The binder covered a surface of an HxlR-family transcriptional regulator from Actinomycetes that comprised a helix rich in charged residues, the loop leading into it, and neighboring strands joined by a hydrophobic loop. All structures and binding effects described here were model predictions, and experiments might show otherwise.

Target sequence: MGNQTETHVPDPAPAGAGPRRDWDVRLVPDERGRTRRPEPDCPVEIALTAVSGRWTTLVLRELAHEAHSFGELRGRLPEISAKVLAERLRTLEERGLVNRERLRGFPVRTRYRLTAAGRAVRPLLVELYRTGLAIDAARDGAEPVG

Starting 90-residue minibinder: NKLSEEEKLKLLEEIFDDNLDLFKEVLLEFFEEDNGDDDEEISDEELDKLAHFHFPDFVAMVFDGMISLADAKKNPKKSFNEFKEYLKSI

This is the structural model for those sequences.
Amino acid sequence: MGNQTETHVPDPAPAGAGPRRDWDVRLVPDERGRTRRPEPDCPVEIALTAVSGRWTTLVLRELAHEAHSFGELRGRLPEISAKVLAERLRTLEERGLVNRERLRGFPVRTRYRLTAAGRAVRPLLVELYRTGLAIDAARDGAEPVG
Amino acid sequence: NKLSEEEKLKLLEEIFDDNLDLFKEVLLEFFEEDNGDDDEEISDEELDKLAHFHFPDFVAMVFDGMISLADAKKNPKKSFNEFKEYLKSI
């Protein structure tokens, strides 16, 4: 093991760039995440926005399984108010994560379905659950290794 | 019932535009009759967006014959209340 490799100090161009070590490339893979405030085009901010708002992850979870009507979503989430569900569906549609489909027939029915962008949220939902378990375990005094 | 689908849609759009505040009021009544776990208030701007979001569903009910076009023209409040009752049933 030589120390012939020069020690490299990252350029301090951005104020508050963090510690003297290089960025953790798994947390900050590229320049879009090297921000000093929540920038809308930061991939982390895009993901956080996609799941923001009470009930949103639950609505996304139900739609990740299959398309649903408004009433079906209320049946699966019986404590959500009609107001909150309507607002969340409208917002998810505005964000391009959900499409509204009109099924022909009598009576006419409307279903909500994840777009491709909406389906991209699924891995985050899985990881949110796993992280919640880890947080709970750590707070309950369970001592994970390392 | 002699109107084409295009003529019906144009008439319904005119009825909606002329009665937007009433449609918003009826929609708000629907939301307020529901006592779910809800501590959020809805702004007038969001209610306006929700009204436009739900108007196509009202149109579909008229085309489907669940709501009378003649009633929508003559008595929009009655028709909007019928739409509200449909929302409660789904």

Each round made substitutions in the template, the best binder so far, and only those that improved on it were carried forward.

## Round 1: Positions 38, 42 and 60

Asp38 to Tyr, Ile42 to Glu and Ala60 to Lys were together expected to weaken binding. Asp38 had hydrogen-bonded to target Ser81, Ile42 had rested against target Lys83, and Ala60 had grazed target Arg102. The variant could not be placed reliably, and no single substitution could be blamed.

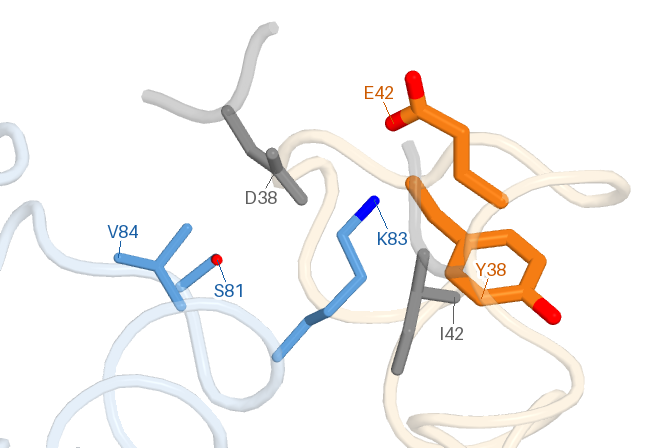
Asp38 to Tyr and Ile42 to Glu on the earlier pose, with old side chains gray, new ones orange, and target Ser81, Lys83 and Val84 blue. Dashes in these pictures mark polar contacts in a single prediction; the discussion ignores those that don't recur across predictions.

## Round 2: Positions 31, 53 and 64

With Phe31 to Pro, Phe53 to Asn and Asp64 to Lys in place, predicted engagement was worse than the template's. Phe31 had covered target Ala82, Lys83 and Ala86, and Phe53 had nestled among target Leu89, Arg90, Glu93, Arg100 and Tyr112. No dependable pose emerged, plausibly because two rings were lost and proline disturbed the binder's first helix.

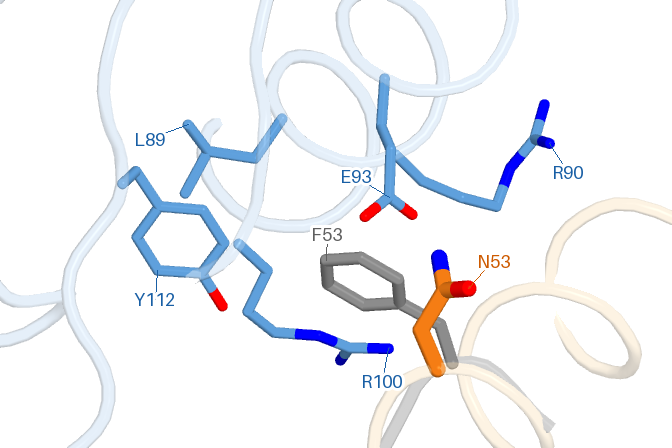
Phe53 to Asn on the earlier pose, with target Leu89, Arg90, Glu93, Arg100 and Tyr112.

## Round 3: Position 64

The computed binding call for Asp64 to Phe was no change. The ring kept contact with target Val108 but gave up a hydrogen bond to its backbone, suggesting that this bond was dispensable.

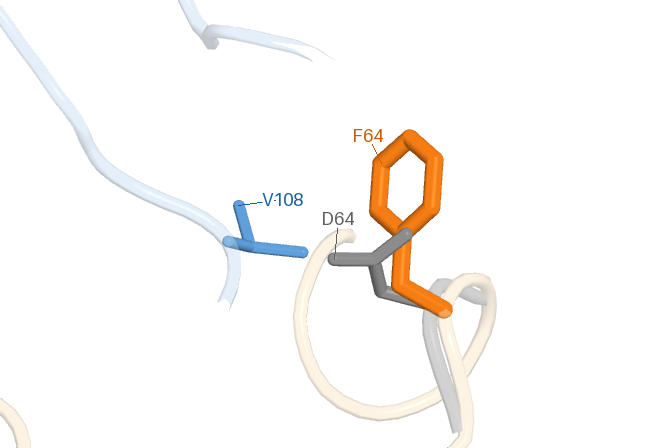
Asp64 to Phe beside target Val108, overlaid on the new pose.

## Round 4: Position 30

The binder with Phe30 to Glu was a weaker predicted hit than the template. Phe30 had lain against target Ala82, and the variant's placement was uncertain. A carboxylate was probably a poor partner for that methyl group.

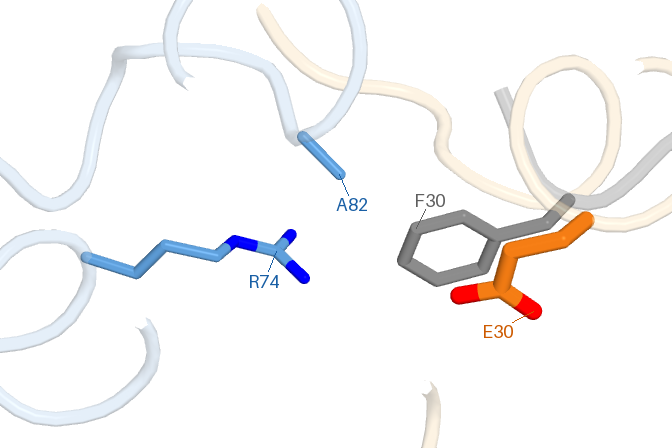
Phe30 to Glu near target Arg74 and Ala82.

## Round 5: Position 86

The takeaway for Tyr86 to Phe was that modelled binding held steady. Without the hydroxyl, a marginal contact between the binder's fourth helix and target Val108 became firmer, to no evident advantage.

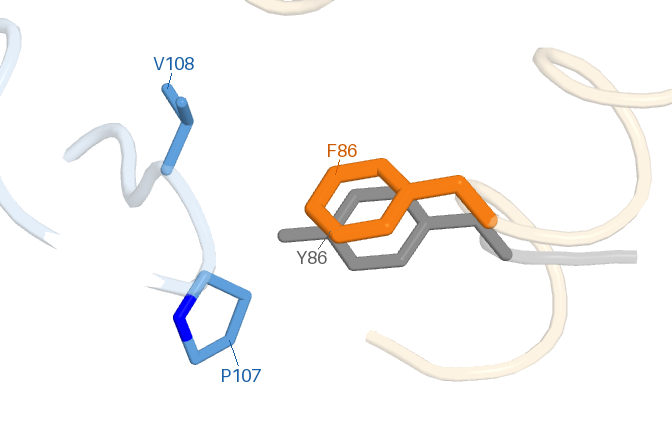
Tyr86 to Phe near target Pro107 and Val108.

## Round 6: Position 50

Leu50 to Phe was expected to weaken binding. Leu50, in the binder's second helix, had fitted against target Ala86 and Arg90. The variant lacked a reliable pose, perhaps because the ring was too bulky to sit between the helices.

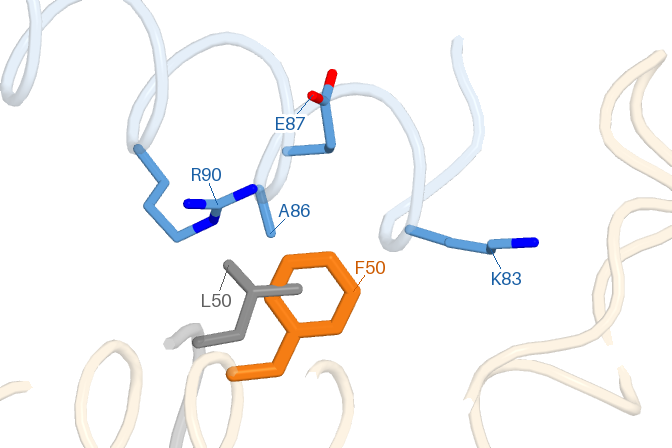
Leu50 to Phe with target Lys83, Ala86, Glu87 and Arg90.

## Round 7: Position 49

With Lys49 to Glu in place, the target was predicted to be engaged less well. Lys49 had leaned on target Arg90 despite their shared positive charge. Glutamate might have paired with the arginine, but it gave no trustworthy pose, and the contacts did not explain the loss.

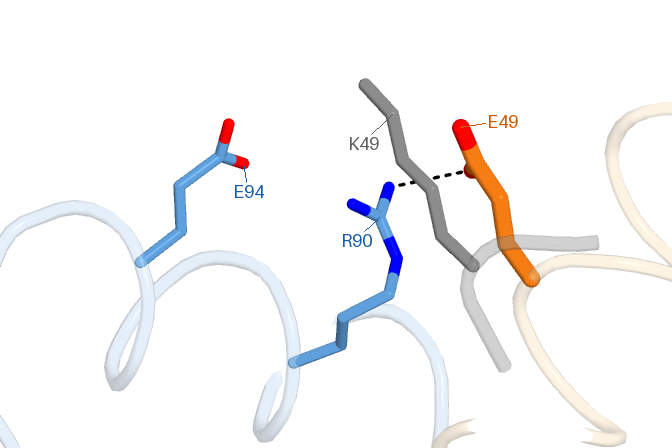
Lys49 to Glu near target Arg90 and Glu94.

## Round 8: Position 90

The computed call for Ile90 to Gln was a gain, and the variant became the template. The binder's last residue kept its backbone hydrogen bond with target Gly71. Elsewhere, binder Asp39 gained a salt bridge with target Arg54, and the backbone of binder Pro56 bonded to target Arg102, so the benefit may have been indirect.

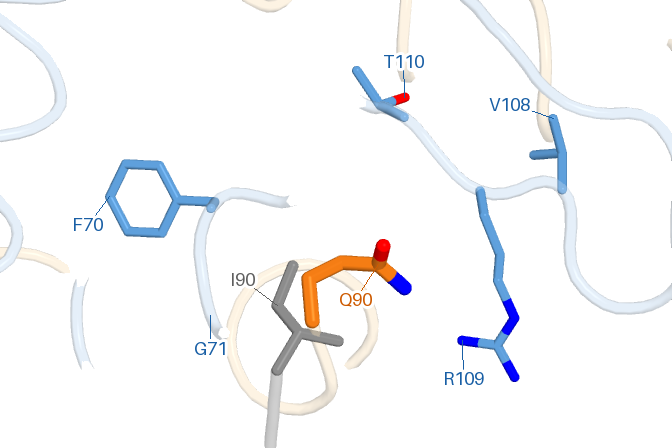
Ile90 to Gln with target Phe70, Gly71 and Val108 through Thr110.

## Round 9: Position 40

The binder with Glu40 to Lys was a weaker predicted hit. Glu40 had formed a salt bridge with target Arg88, although it also lay near target Glu87. The variant could not be positioned with confidence; reversing the charge probably turned the arginine's attraction into repulsion.

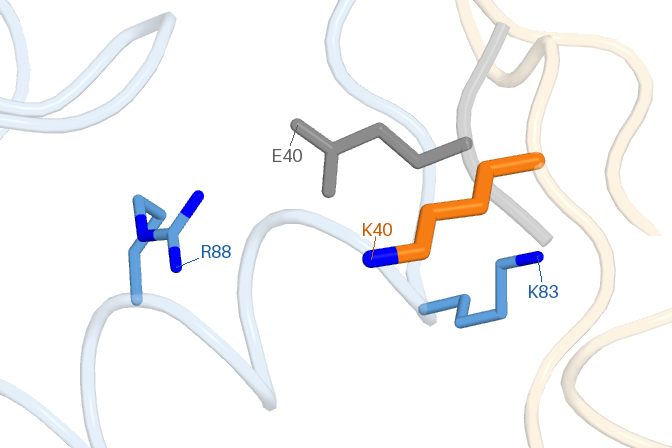
Glu40 to Lys near target Lys83 and Arg88.

## Round 10: Position 38

For Asp38 to Gln, the takeaway was that modelled binding deteriorated. Asp38 had hydrogen-bonded to target Ser81 and paired with target Lys83, whereas glutamine made no lasting contact. The negative charge apparently helped hold this binder loop against the target.

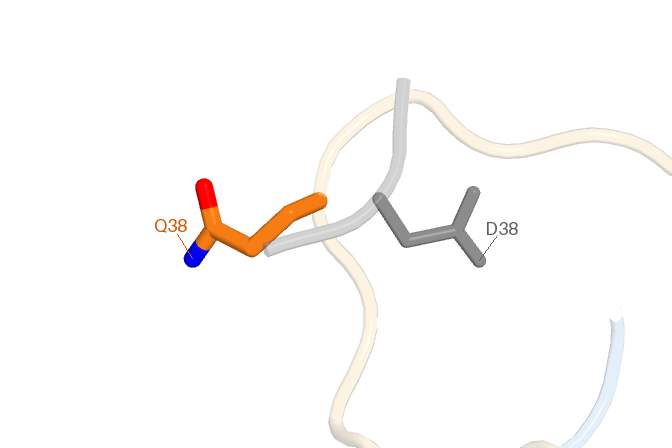
Asp38 to Gln overlaid on the new pose, with no target residue near enough to draw.

## Round 11: Position 37

Asp37 to Lys was expected to improve binding greatly and was carried forward. Aspartate had shared a backbone hydrogen bond with target Glu79, with their negative charges close together. Lysine instead bonded to the backbone of target Pro78 and lay along Glu79, Ile80 and Ser81, albeit near the target's positive Arg74.

Binder Asp38 traded its salt bridge with target Lys83 for one with target Arg54, replacing binder Asp39 there, and also reached target Trp55 and the Glu79 backbone. Both relief of the acidic repulsion and this rearrangement probably contributed.

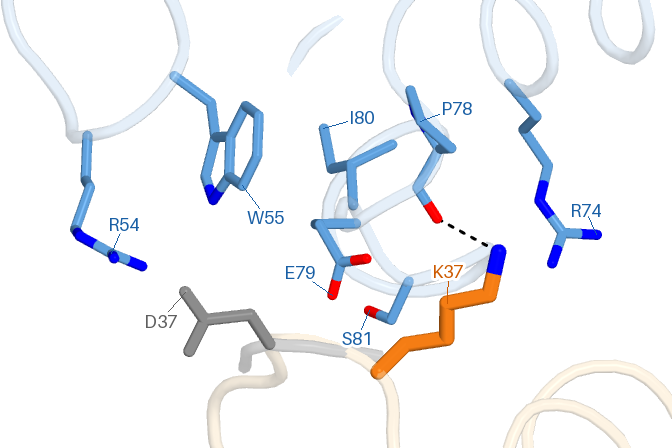
Asp37 to Lys with target Arg54, Trp55, Arg74 and Pro78 through Ser81.

## Round 12: Position 64

With Asp64 to Ser in place, predicted engagement was better, and the template was updated. Aspartate had by now formed a salt bridge with target Arg104 while resting on target Val108. Serine lost the bridge and only brushed the valine, leaving the gain unexplained by the contacts.

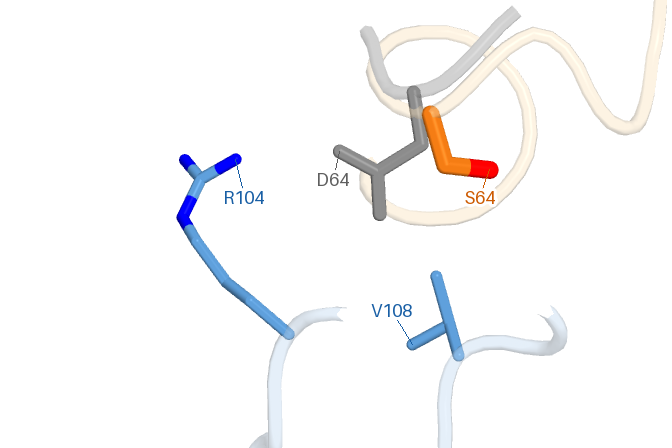
Asp64 to Ser near target Arg104 and Val108.

## Round 13: Position 66

The computed call for Met66 to Gln was no change. Like methionine, glutamine lay across target Phe106, Pro107 and Val108. It added a hydrogen bond to the valine's backbone, which may merely have repaid the cost of taking an amide out of water.

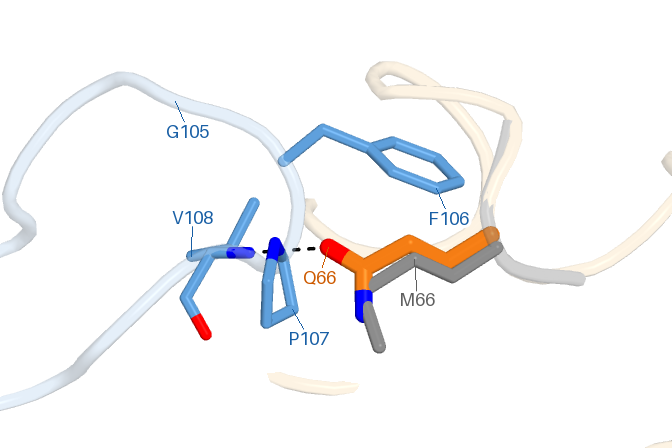
Met66 to Gln beside target Gly105 through Val108.

## Round 14: Position 66

The binder with Met66 to Glu was predicted to be a comparable hit to the template. Glutamate still met target Phe106 and Pro107 but exchanged packing against target Val108 for a hydrogen bond to its backbone. Binder Lys37 also drew away from target Arg74 and Ser81. Position 66 seemed to tolerate long side chains of differing polarity.

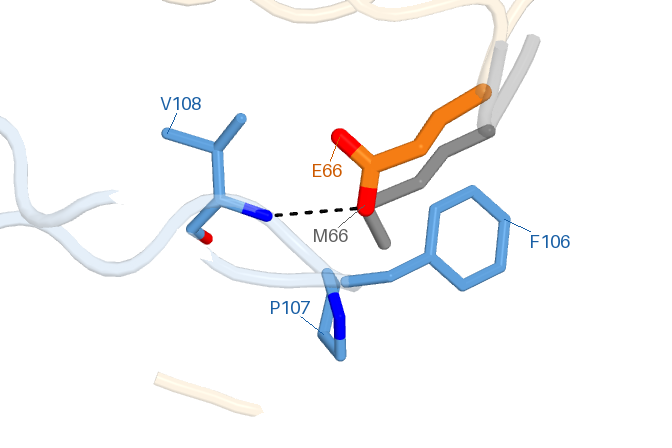
Met66 to Glu beside target Phe106, Pro107 and Val108.

## Round 15: Positions 54, 61 and 75

The takeaway for His54 to Phe, Met61 to Leu and Asn75 to Asp was that modelled binding improved, and all three entered the template. Phe54 settled against target Ala86, which histidine had only skimmed, and Leu61 reached target Val108, where methionine had made no stable contact. Position 75 stayed off the interface. Added hydrophobic contact was the likely cause, although no substitution was tested alone.

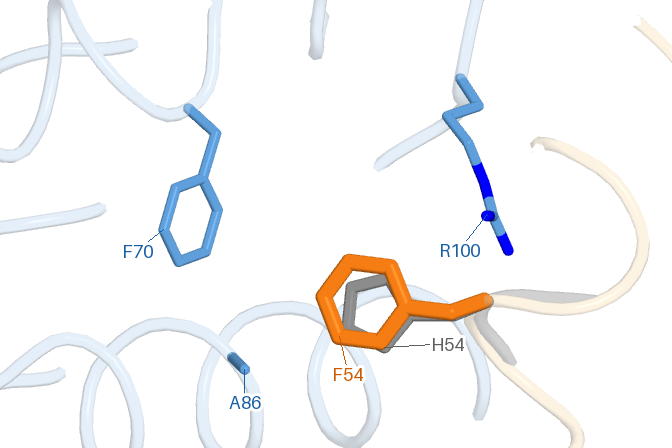
His54 to Phe with target Phe70, Ala86 and Arg100.

## Round 16: Positions 31, 34 and 37

Phe31 to Tyr, Asp34 to Trp and Lys37 to Phe were together expected to weaken binding severely. Tyr31 lost touch with target Ala86. Trp34 reached target Phe70 but forfeited the salt bridge with target Arg74 and the hydrogen bond to target Ala82. Phe37 made only a backbone bond with target Glu79, where lysine had lined the loop.

Binder Phe30 and Asp38 also lost contacts, and a new salt bridge between binder Glu46 and target Arg90 did not compensate. Disruption of the polar network probably mattered, but the individual effects could not be separated.

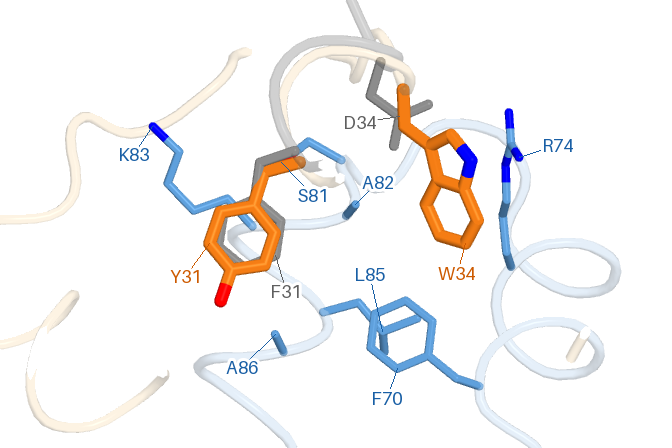
Asp34 to Trp and Phe31 to Tyr with target Phe70, Arg74, Ala82, Lys83 and Ala86.

## Round 17: Position 66

With Met66 to Gln retried on the newer template, predicted engagement was about equal. Contacts with target Phe106 through Val108 persisted, and the added bond to the valine's backbone again brought no clear benefit.

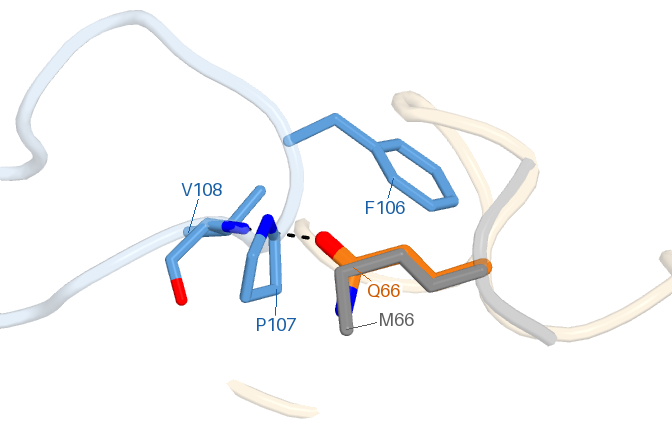
Met66 to Gln with target Phe106, Pro107 and Val108.

## Round 18: Position 54

The computed call for Phe54 to Asp was a large loss. The ring had covered target Ala86, and no reliable pose remained without it. Burying a charge was probably costly at a site that had accommodated histidine and phenylalanine.

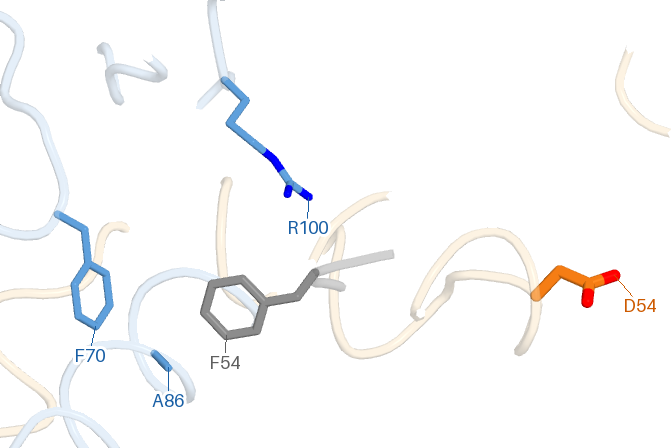
Phe54 to Asp on the earlier pose, with target Phe70, Ala86 and Arg100.

## Round 19: Position 30

The binder with Phe30 to Ile was a weaker predicted hit. Phe30 had spanned target Phe70 and Ala82, whereas isoleucine scarcely reached the alanine. Together with the glutamate result, this suggested a need for the ring's reach as well as its hydrophobicity.

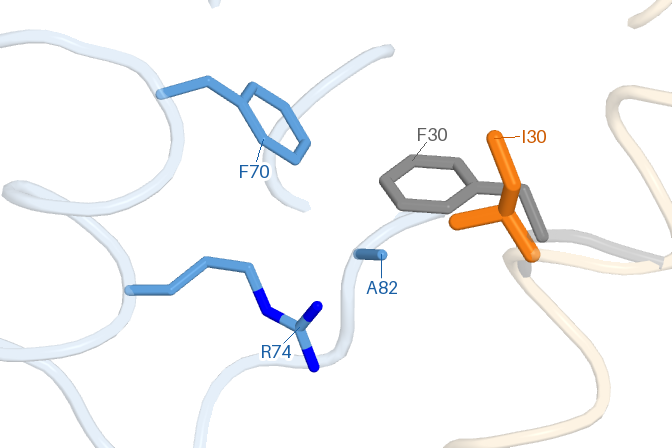
Phe30 to Ile near target Phe70, Arg74 and Ala82.

## The final design

The best design came from round 15 and carried Asp37 to Lys, His54 to Phe, Met61 to Leu, Asp64 to Ser, Asn75 to Asp and Ile90 to Gln. It was predicted to bind far better than the start, through a confidently modelled interface.

Final sequence: NKLSEEEKLKLLEEIFDDNLDLFKEVLLEFFEEDNGKDDEEISDEELDKLAHFFFPDFVALVFSGMISLADAKKDPKKSFNEFKEYLKSQ

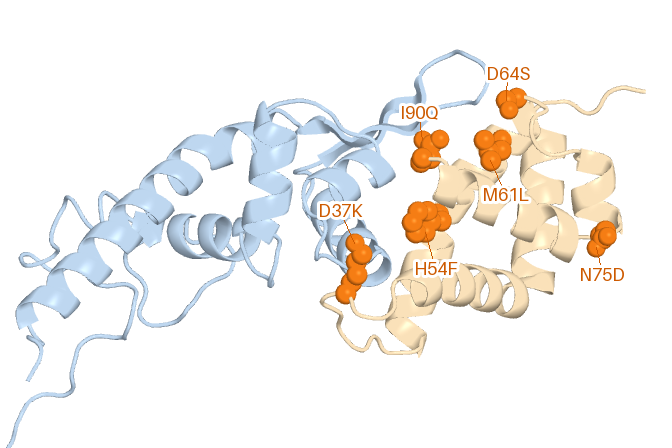
The final complex, with the target pale blue, the binder pale orange and side chains that differ from the start as orange spheres.

## What the target wants from a binder

The predictions favored a hydrophobic binder face over the target helix from Ala82 to Glu93, built from phenylalanines at 30, 31, 53 and 54 and leucine at 50. Beside it, they favored acidic binder residues facing basic target residues: Asp34 with Arg74, Asp38 with Arg54, Asp39 with Lys83, Glu40 with Arg88, and Asp57 with Arg100 and Arg102. Several of these roles rested on contacts alone, without an individual test.

Lysine was preferred over an acid at binder position 37, beside target Glu79, and even at 49, beside target Arg90. Binder Leu61, Met66 and Tyr86 covered the target loop around Val108, with glutamine or glutamate tolerated at 66 and phenylalanine at 86. Serine at 64 and glutamine at 90 were favored for less evident reasons.

The predictions argued against acids at binder positions 30 or 54, a shorter hydrophobic side chain at 30, a ring at 50, loss of the negative charge at 38 or 40, and the combined aromatic substitutions at 31, 34 and 37.